Researcher: The site on this bacterial integron gene cassette protein poses a mixed chemical problem: acidic and polar side chains lie among hydrophobic ones, across strands, loops and helices, and a nanobody has to suit both kinds of surface.

The target sequence is MKKRVESAIRLILENIGEGWFIILEEPDTEKFVQFAYDEDTGLIFDLPFQALDEDELVRARQVLGEAGVGDEVASIFDSPDGEAIGEQRSFNSMVGSDVEQAVDLVHRVFTYVYGFDDKTRFNVTISC

The starting nanobody is AVQLQASGGGFVQPGGSLRLSCAASGFTFSSYDMGWFRQAPGKEREFVSYISRIGRNTLYEDSVKGRFTISRDNSKNTVYLQMNSLRAEDTATYYCAALKTGLLLRQLVEYWGQGTQVTVSS

How do they meet?

Modeller: Every structure and outcome here is a prediction, with no measurement behind it. Numbering runs sequentially along each chain, not by an antibody scheme. The binder's CDR2 faces the target's acidic Glu25 and Glu30. CDR3 touches target Phe21 and pairs backbone to backbone with target Phe77, while framework aromatics cover target Ile76 and Ile85. This start is our first working design.

Researcher: Would ordering G55L+G102L+L105K give me a better binder than I have now?

Modeller: No, it is predicted to be worse. In the start, the binder's Gly55 in CDR2 grazes target Glu30. In CDR3, Gly102 skims target Phe21 and Leu105 rests against the same ring. The variant adds bulk at both glycines and replaces a hydrophobic contact with a charge. It has no reliable pose, and I cannot separate the three effects.

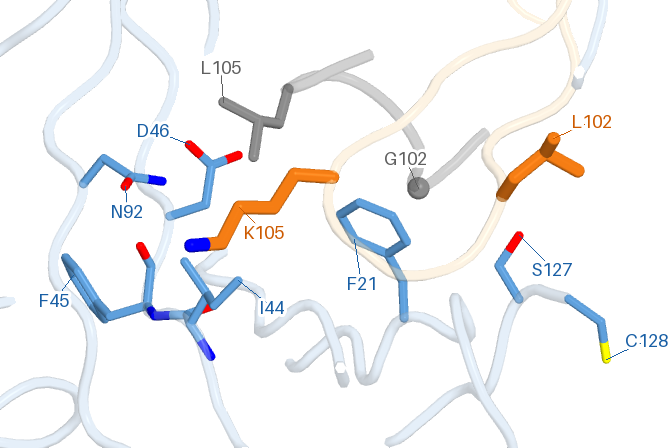
L105K and G102L laid onto the earlier pose near target Phe21, Asp46 and Ser127, with old side chains gray, new ones orange and target residues blue. The close-ups each come from a single predicted structure, whose polar contacts are dashed; the text goes by what most predictions agree on, which may be fewer bonds.

Researcher: How does G102I alone compare with the working design?

Modeller: It probably underperforms. The binder's Gly102 lies just within reach of target Phe21, Ile23, Gln34 and Ser127, and with isoleucine there is no convincing placement. I infer that this part of CDR3 needs glycine's small size or backbone freedom.

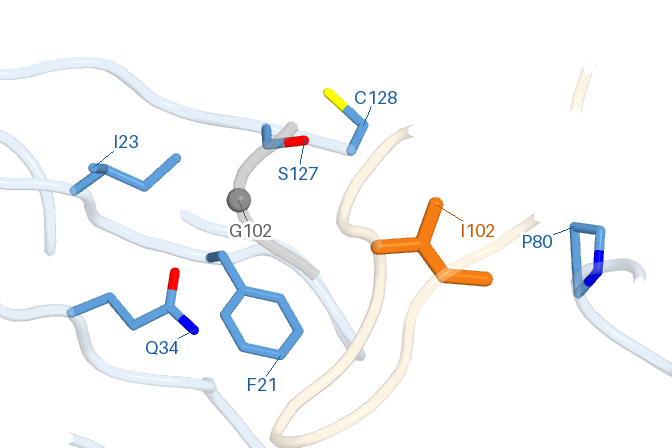
G102I laid onto the earlier pose, beside target Phe21, Ile23, Gln34 and Ser127.

Researcher: Explain what I54K+L105G+L108I does to binding.

Modeller: It enhances predicted binding and becomes the working design. In CDR2, Lys54 keeps isoleucine's contacts with target Glu30 and adds a hydrogen bond to the backbone of target Pro27, bringing positive charge to an acidic loop. In CDR3, Gly105 gives up packing against target Phe21, and its backbone bonds to target Asp46. The binder's Ile108 covers target Ser79 and Pro80, as leucine did.

Elsewhere, the binder's Phe37, Arg56 and Asn57 gain contacts with target Ile76, Asp28 and Lys31 respectively, while its Thr101 loses a bond to target Ser127. No single substitution can take the credit.

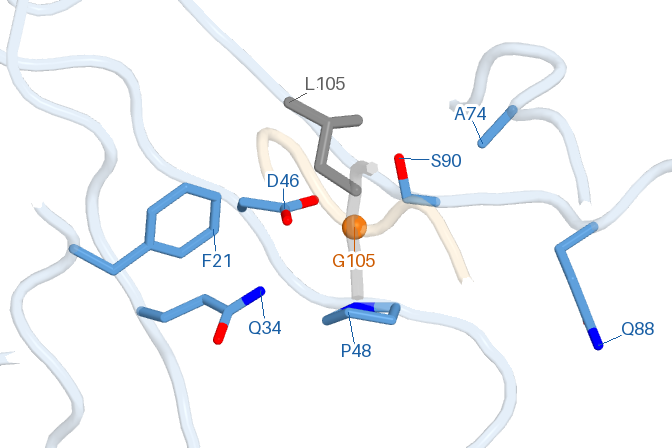
L105G among target Phe21, Gln34, Asp46 and Gln88.

Researcher: Would G105A give me a better binder?

Modeller: No, a worse one is expected. The binder's Gly105 bonds through its backbone to target Asp46, and adding just a methyl group leaves the pose uncertain. Glycine may permit a backbone shape or close approach that favors this bond, which the earlier leucine did not make.

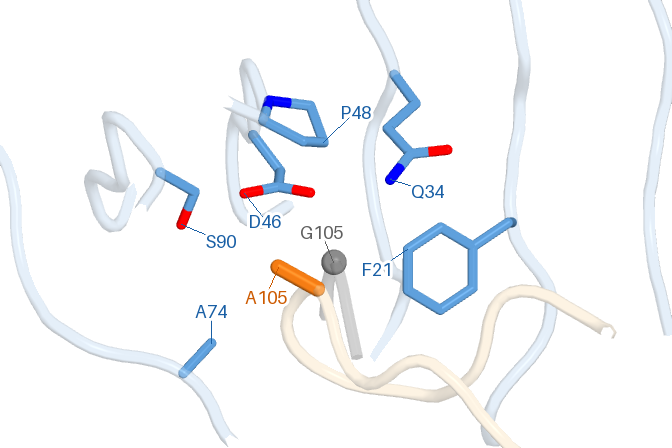
G105A near target Phe21, Asp46 and Pro48.

Researcher: Evaluate V109W against the working design.

Modeller: It is predicted to underperform by a wide margin. Val109 in CDR3 pairs its backbone with target Phe77 and leans on target Asp78. With tryptophan, no dependable complex emerges. The large indole may not fit while the two backbones stay close enough to bond.

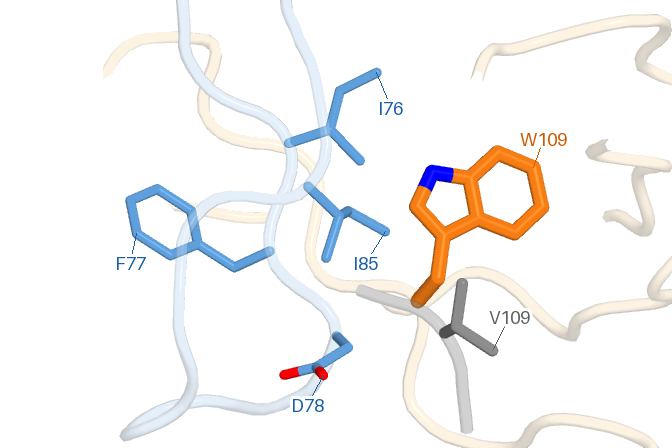
V109W beside target Ile76, Phe77, Asp78 and Ile85.

Researcher: What does R53N do to binding?

Modeller: It severely impairs modelled binding. Arg53 in CDR2 forms salt bridges with target Glu25 and Glu30, plus a backbone hydrogen bond to the latter. The variant cannot be placed reliably. Asparagine is short and neutral, so losing the charge pairing is a likely cause.

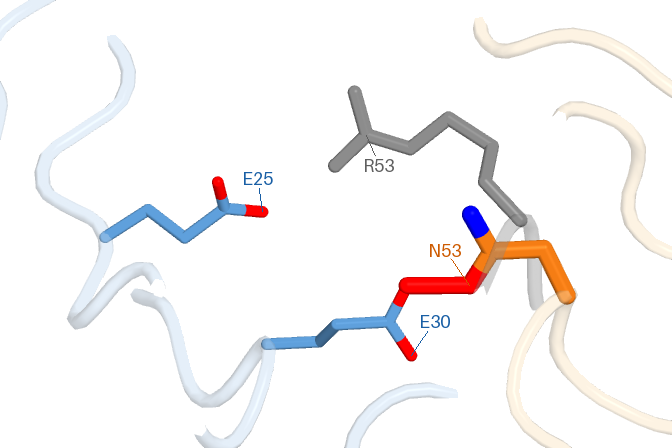
R53N with target Glu25 and Glu30.

Researcher: Would ordering L103P get me a better binder?

Modeller: Yes, a better one is predicted, and Pro103 is carried forward. Both leucine and proline at this CDR3 position lie against target Phe21, and the binder's Asn57 gains packing with target Lys31. Those contacts explain little. Proline restricts the backbone, so it may steady the loop in a suitable shape while preserving the hydrophobic contact.

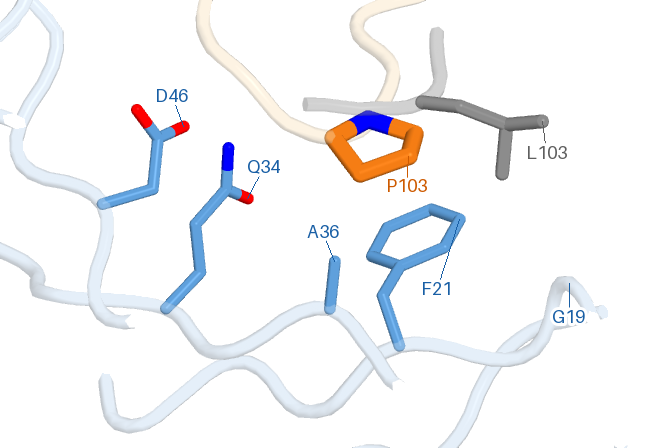
L103P near target Gly19, Phe21 and Ala36.

Researcher: How does N57Q compare?

Modeller: It probably falls short of the working design. Asn57 in CDR2 hydrogen-bonds to the backbones of target Thr29 and Glu30, and both bonds to and rests against target Lys31. Glutamine retains only the bond to target Thr29, and the binder's Leu59 loses touch with target Gln88. The amide is the same, but an extra methylene apparently puts it out of position.

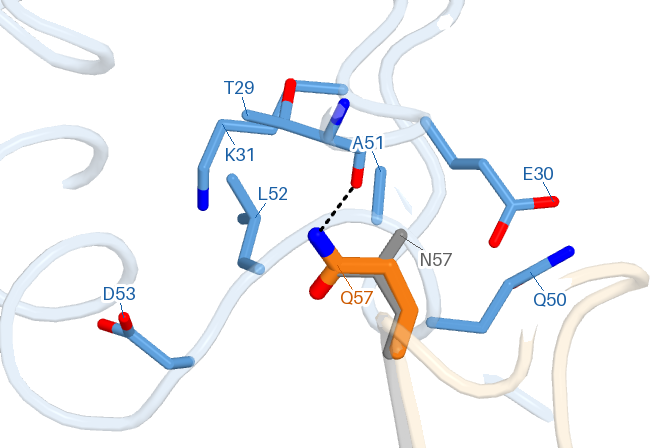
N57Q beside target Thr29, Glu30 and Lys31.

Researcher: Explain the effect of R53G.

Modeller: It impairs predicted binding. The binder's Gly53 preserves the backbone bond to target Glu30, but the salt bridges to target Glu25 and Glu30 disappear, which suggests that the charged side chain itself matters. The contacts do not explain why glycine costs less than asparagine did.

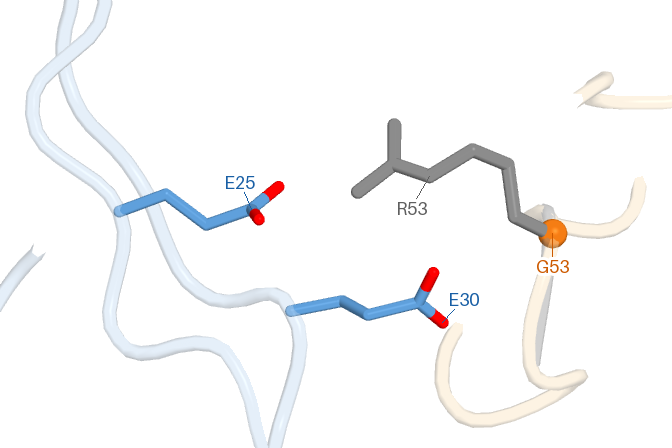
R53G with target Glu25 and Glu30.

Researcher: Would G105D be a better binder to order?

Modeller: No, it is computed to be far worse. The binder's Gly105 bonded to target Asp46, whereas aspartate makes no consistent target contact. The binder's Pro103 picks up target Gly19, without making up the loss. Repulsion from target Asp46 plausibly compounds the cost of giving up glycine.

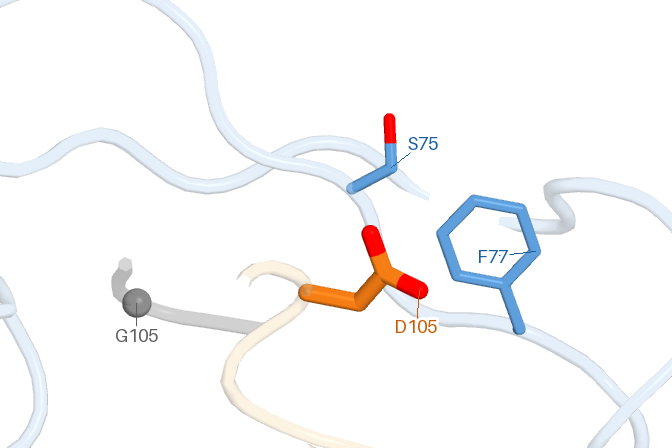
G105D, with the old binder laid onto the new pose, near target Ser75 and Phe77.

Researcher: Evaluate R53Q+L59Y+V109F.

Modeller: It is expected to underperform badly, and has no trustworthy pose. It removes the binder's Arg53 salt bridges, enlarges CDR2's Leu59 where it meets target Gln50 and Gln88, and puts a ring in place of the binder's Val109, next to target Phe77 and Asp78. Earlier variants make positions 53 and 109 suspects, but this one cannot divide the blame.

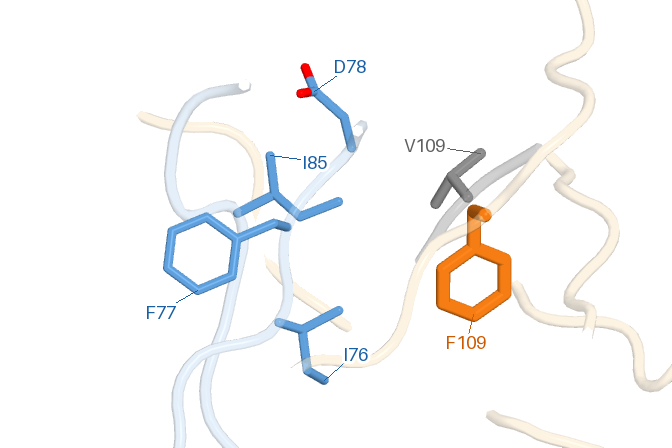
V109F beside target Ile76, Phe77, Asp78 and Ile85.

Researcher: What does G55L+N57D+Q107I do to binding?

Modeller: It greatly weakens predicted binding. Previously, the binder's Gly55 brushed target Glu30, its Asn57 bonded to target Thr29, Glu30 and Lys31, and CDR3's Gln107 lay along the target strand around Ile76. The new contacts are unknown because no pose is convincing. Aspartate loses asparagine's side-chain hydrogen-bond donor and brings negative charge to an acidic region, but either other substitution could also be responsible.

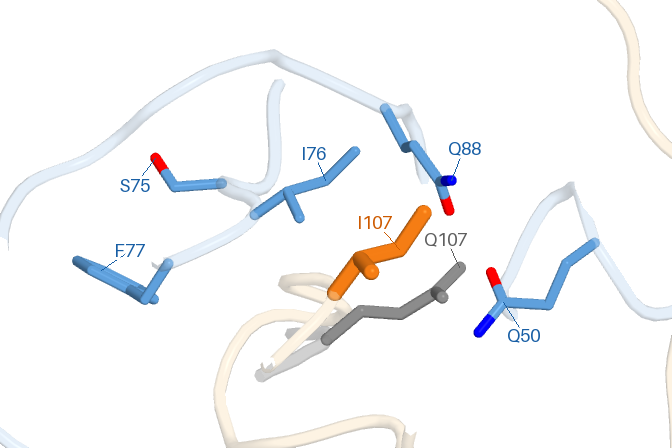
Q107I laid onto the earlier pose, near target Ser75, Ile76, Phe77 and Gln88.

Researcher: Would ordering Q107L give me a better binder?

Modeller: Yes, a far better one by prediction, and it becomes the working design. Like glutamine, the binder's Leu107 pairs with the backbones of target Ser75 and Phe77 and sits against target Ile76, though the hydrogen bond to target Gln88 goes. The binder's Tyr50 and Thr101 gain bonds to target Gln50, and its Asn57 reaches target Ala51. A nonpolar side chain probably suits the neighboring isoleucine better, since burying an amide means stripping away its water.

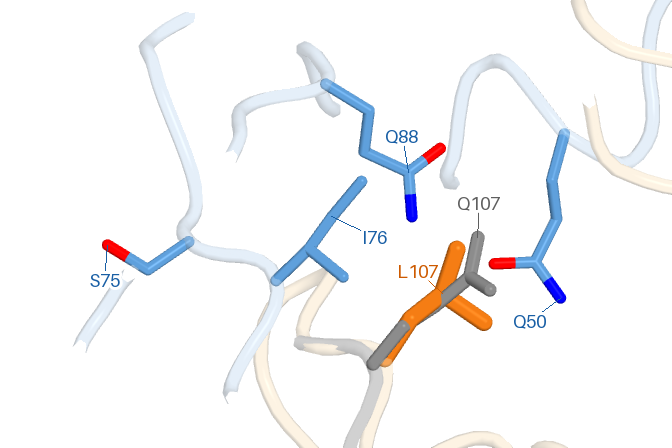
Q107L among target Gln50, Ser75, Ile76 and Gln88.

Researcher: How does L59Y+T101E+L107I compare with that?

Modeller: It probably performs far worse. Yet the binder's Tyr59 still touches target Phe49, Gln50 and Gln88, and CDR3's Glu101 still bonds to target Gln50. The binder's Ile107 keeps the strand contacts and adds target Gln50. Elsewhere, its Asn57 loses target Thr29 and its Ile108 loses target Phe77, while its Phe47 gains a backbone bond to target Ile85. These modest shifts do not explain so large a drop.

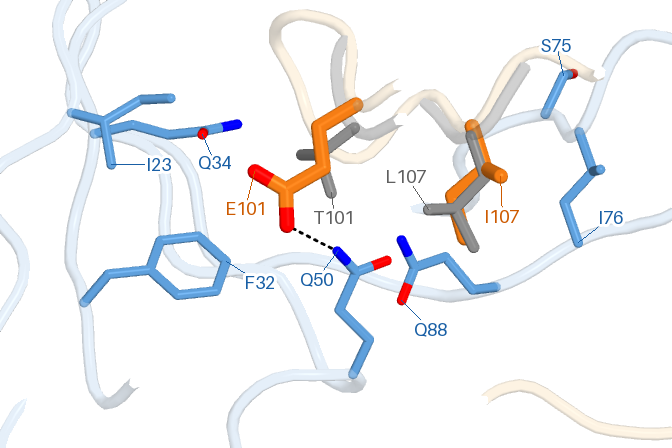
L107I and T101E near target Phe32, Gln50 and Ile76.

Researcher: Explain what N57R does.

Modeller: It sharply impairs computed binding. The binder's Arg57 gains salt bridges with target Asp53 and Glu56 and a bond to the backbone of target Ala51. However, it abandons asparagine's hydrogen bonds to target Thr29, Glu30 and Lys31, and puts positive charge near that lysine. The binder's Leu59 also loses target Gln50. New salt bridges apparently cannot replace a short amide's well-placed bonds.

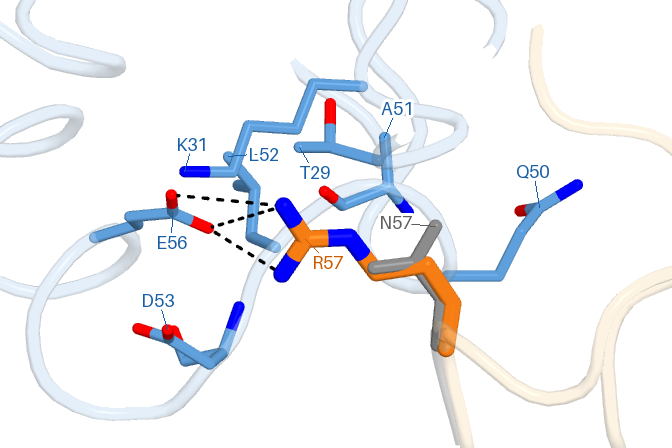
N57R among target Lys31, Ala51, Asp53 and Glu56.

Researcher: Would R56T give me a better binder?

Modeller: No, a roughly equivalent one is predicted, so Arg56 stays in CDR2. Arginine bonds to the backbone of target Asp28, whereas threonine bonds to that of target Thr29 and to target Glu30. Both touch target Thr29 and use their own backbone to bond to target Glu30. One set of polar contacts seems to stand in for the other.

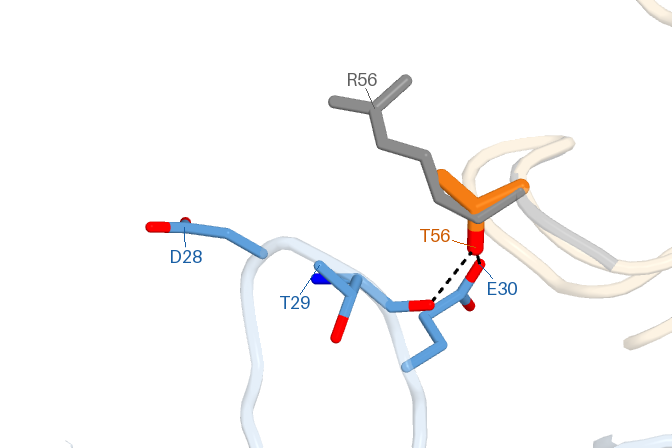
R56T beside target Asp28, Thr29 and Glu30.

Researcher: Evaluate L107I on its own.

Modeller: It probably matches the working design, which keeps Leu107. Isoleucine preserves the contacts with target Ser75, Ile76 and Phe77 and adds target Gln50, while the binder's Asn57 loses its bond to target Thr29. Either aliphatic residue appears to serve. The earlier drop with L59Y+T101E+L107I therefore likely involves L59Y, T101E or the combination.

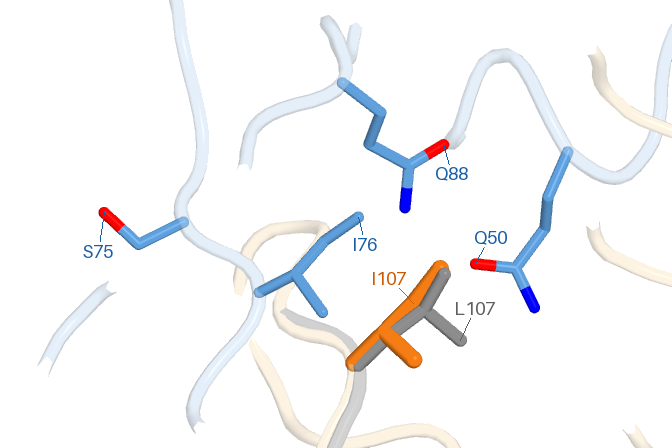
L107I among target Gln50, Ser75, Ile76 and Gln88.

Researcher: Which design is best overall?

Modeller: The one carrying I54K+L103P+L105G+Q107L+L108I. It has a confidently modelled interface and is predicted to bind far better than the start.

Its sequence is AVQLQASGGGFVQPGGSLRLSCAASGFTFSSYDMGWFRQAPGKEREFVSYISRKGRNTLYEDSVKGRFTISRDNSKNTVYLQMNSLRAEDTATYYCAALKTGPLGRLIVEYWGQGTQVTVSS

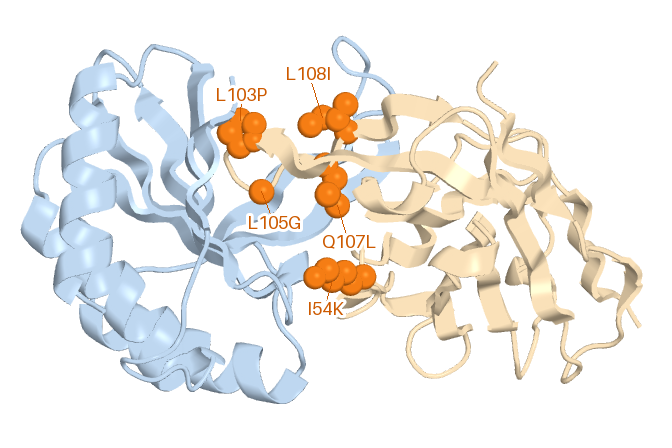
The whole final complex, with the target pale blue, the binder pale orange and side chains that differ from the start as orange spheres.

Researcher: What does this target want from a binder?

Modeller: In CDR2, the predictions favor Arg53 to pair with target Glu25 and Glu30, and the short amide of Asn57 to bond along target Thr29 to Lys31. Binder position 56 accepts arginine or threonine. The binder's Lys54 and Ile108 are compatible, though neither was assessed alone.

In CDR3, they favor glycine at 102, proline at 103 against target Phe21, and glycine at 105 beside target Asp46. Leucine or isoleucine at 107 covers target Ile76, while that residue and the binder's Val109 pair with the target strand's backbone. Framework Phe37, Phe47 and Trp112 complete the packing around target Ile76 and Ile85.

They disfavor adding side chains at binder positions 102 and 105, especially an acid at 105, removing the charge at 53, lengthening the side chain at 57, and placing a bulky aromatic at 109.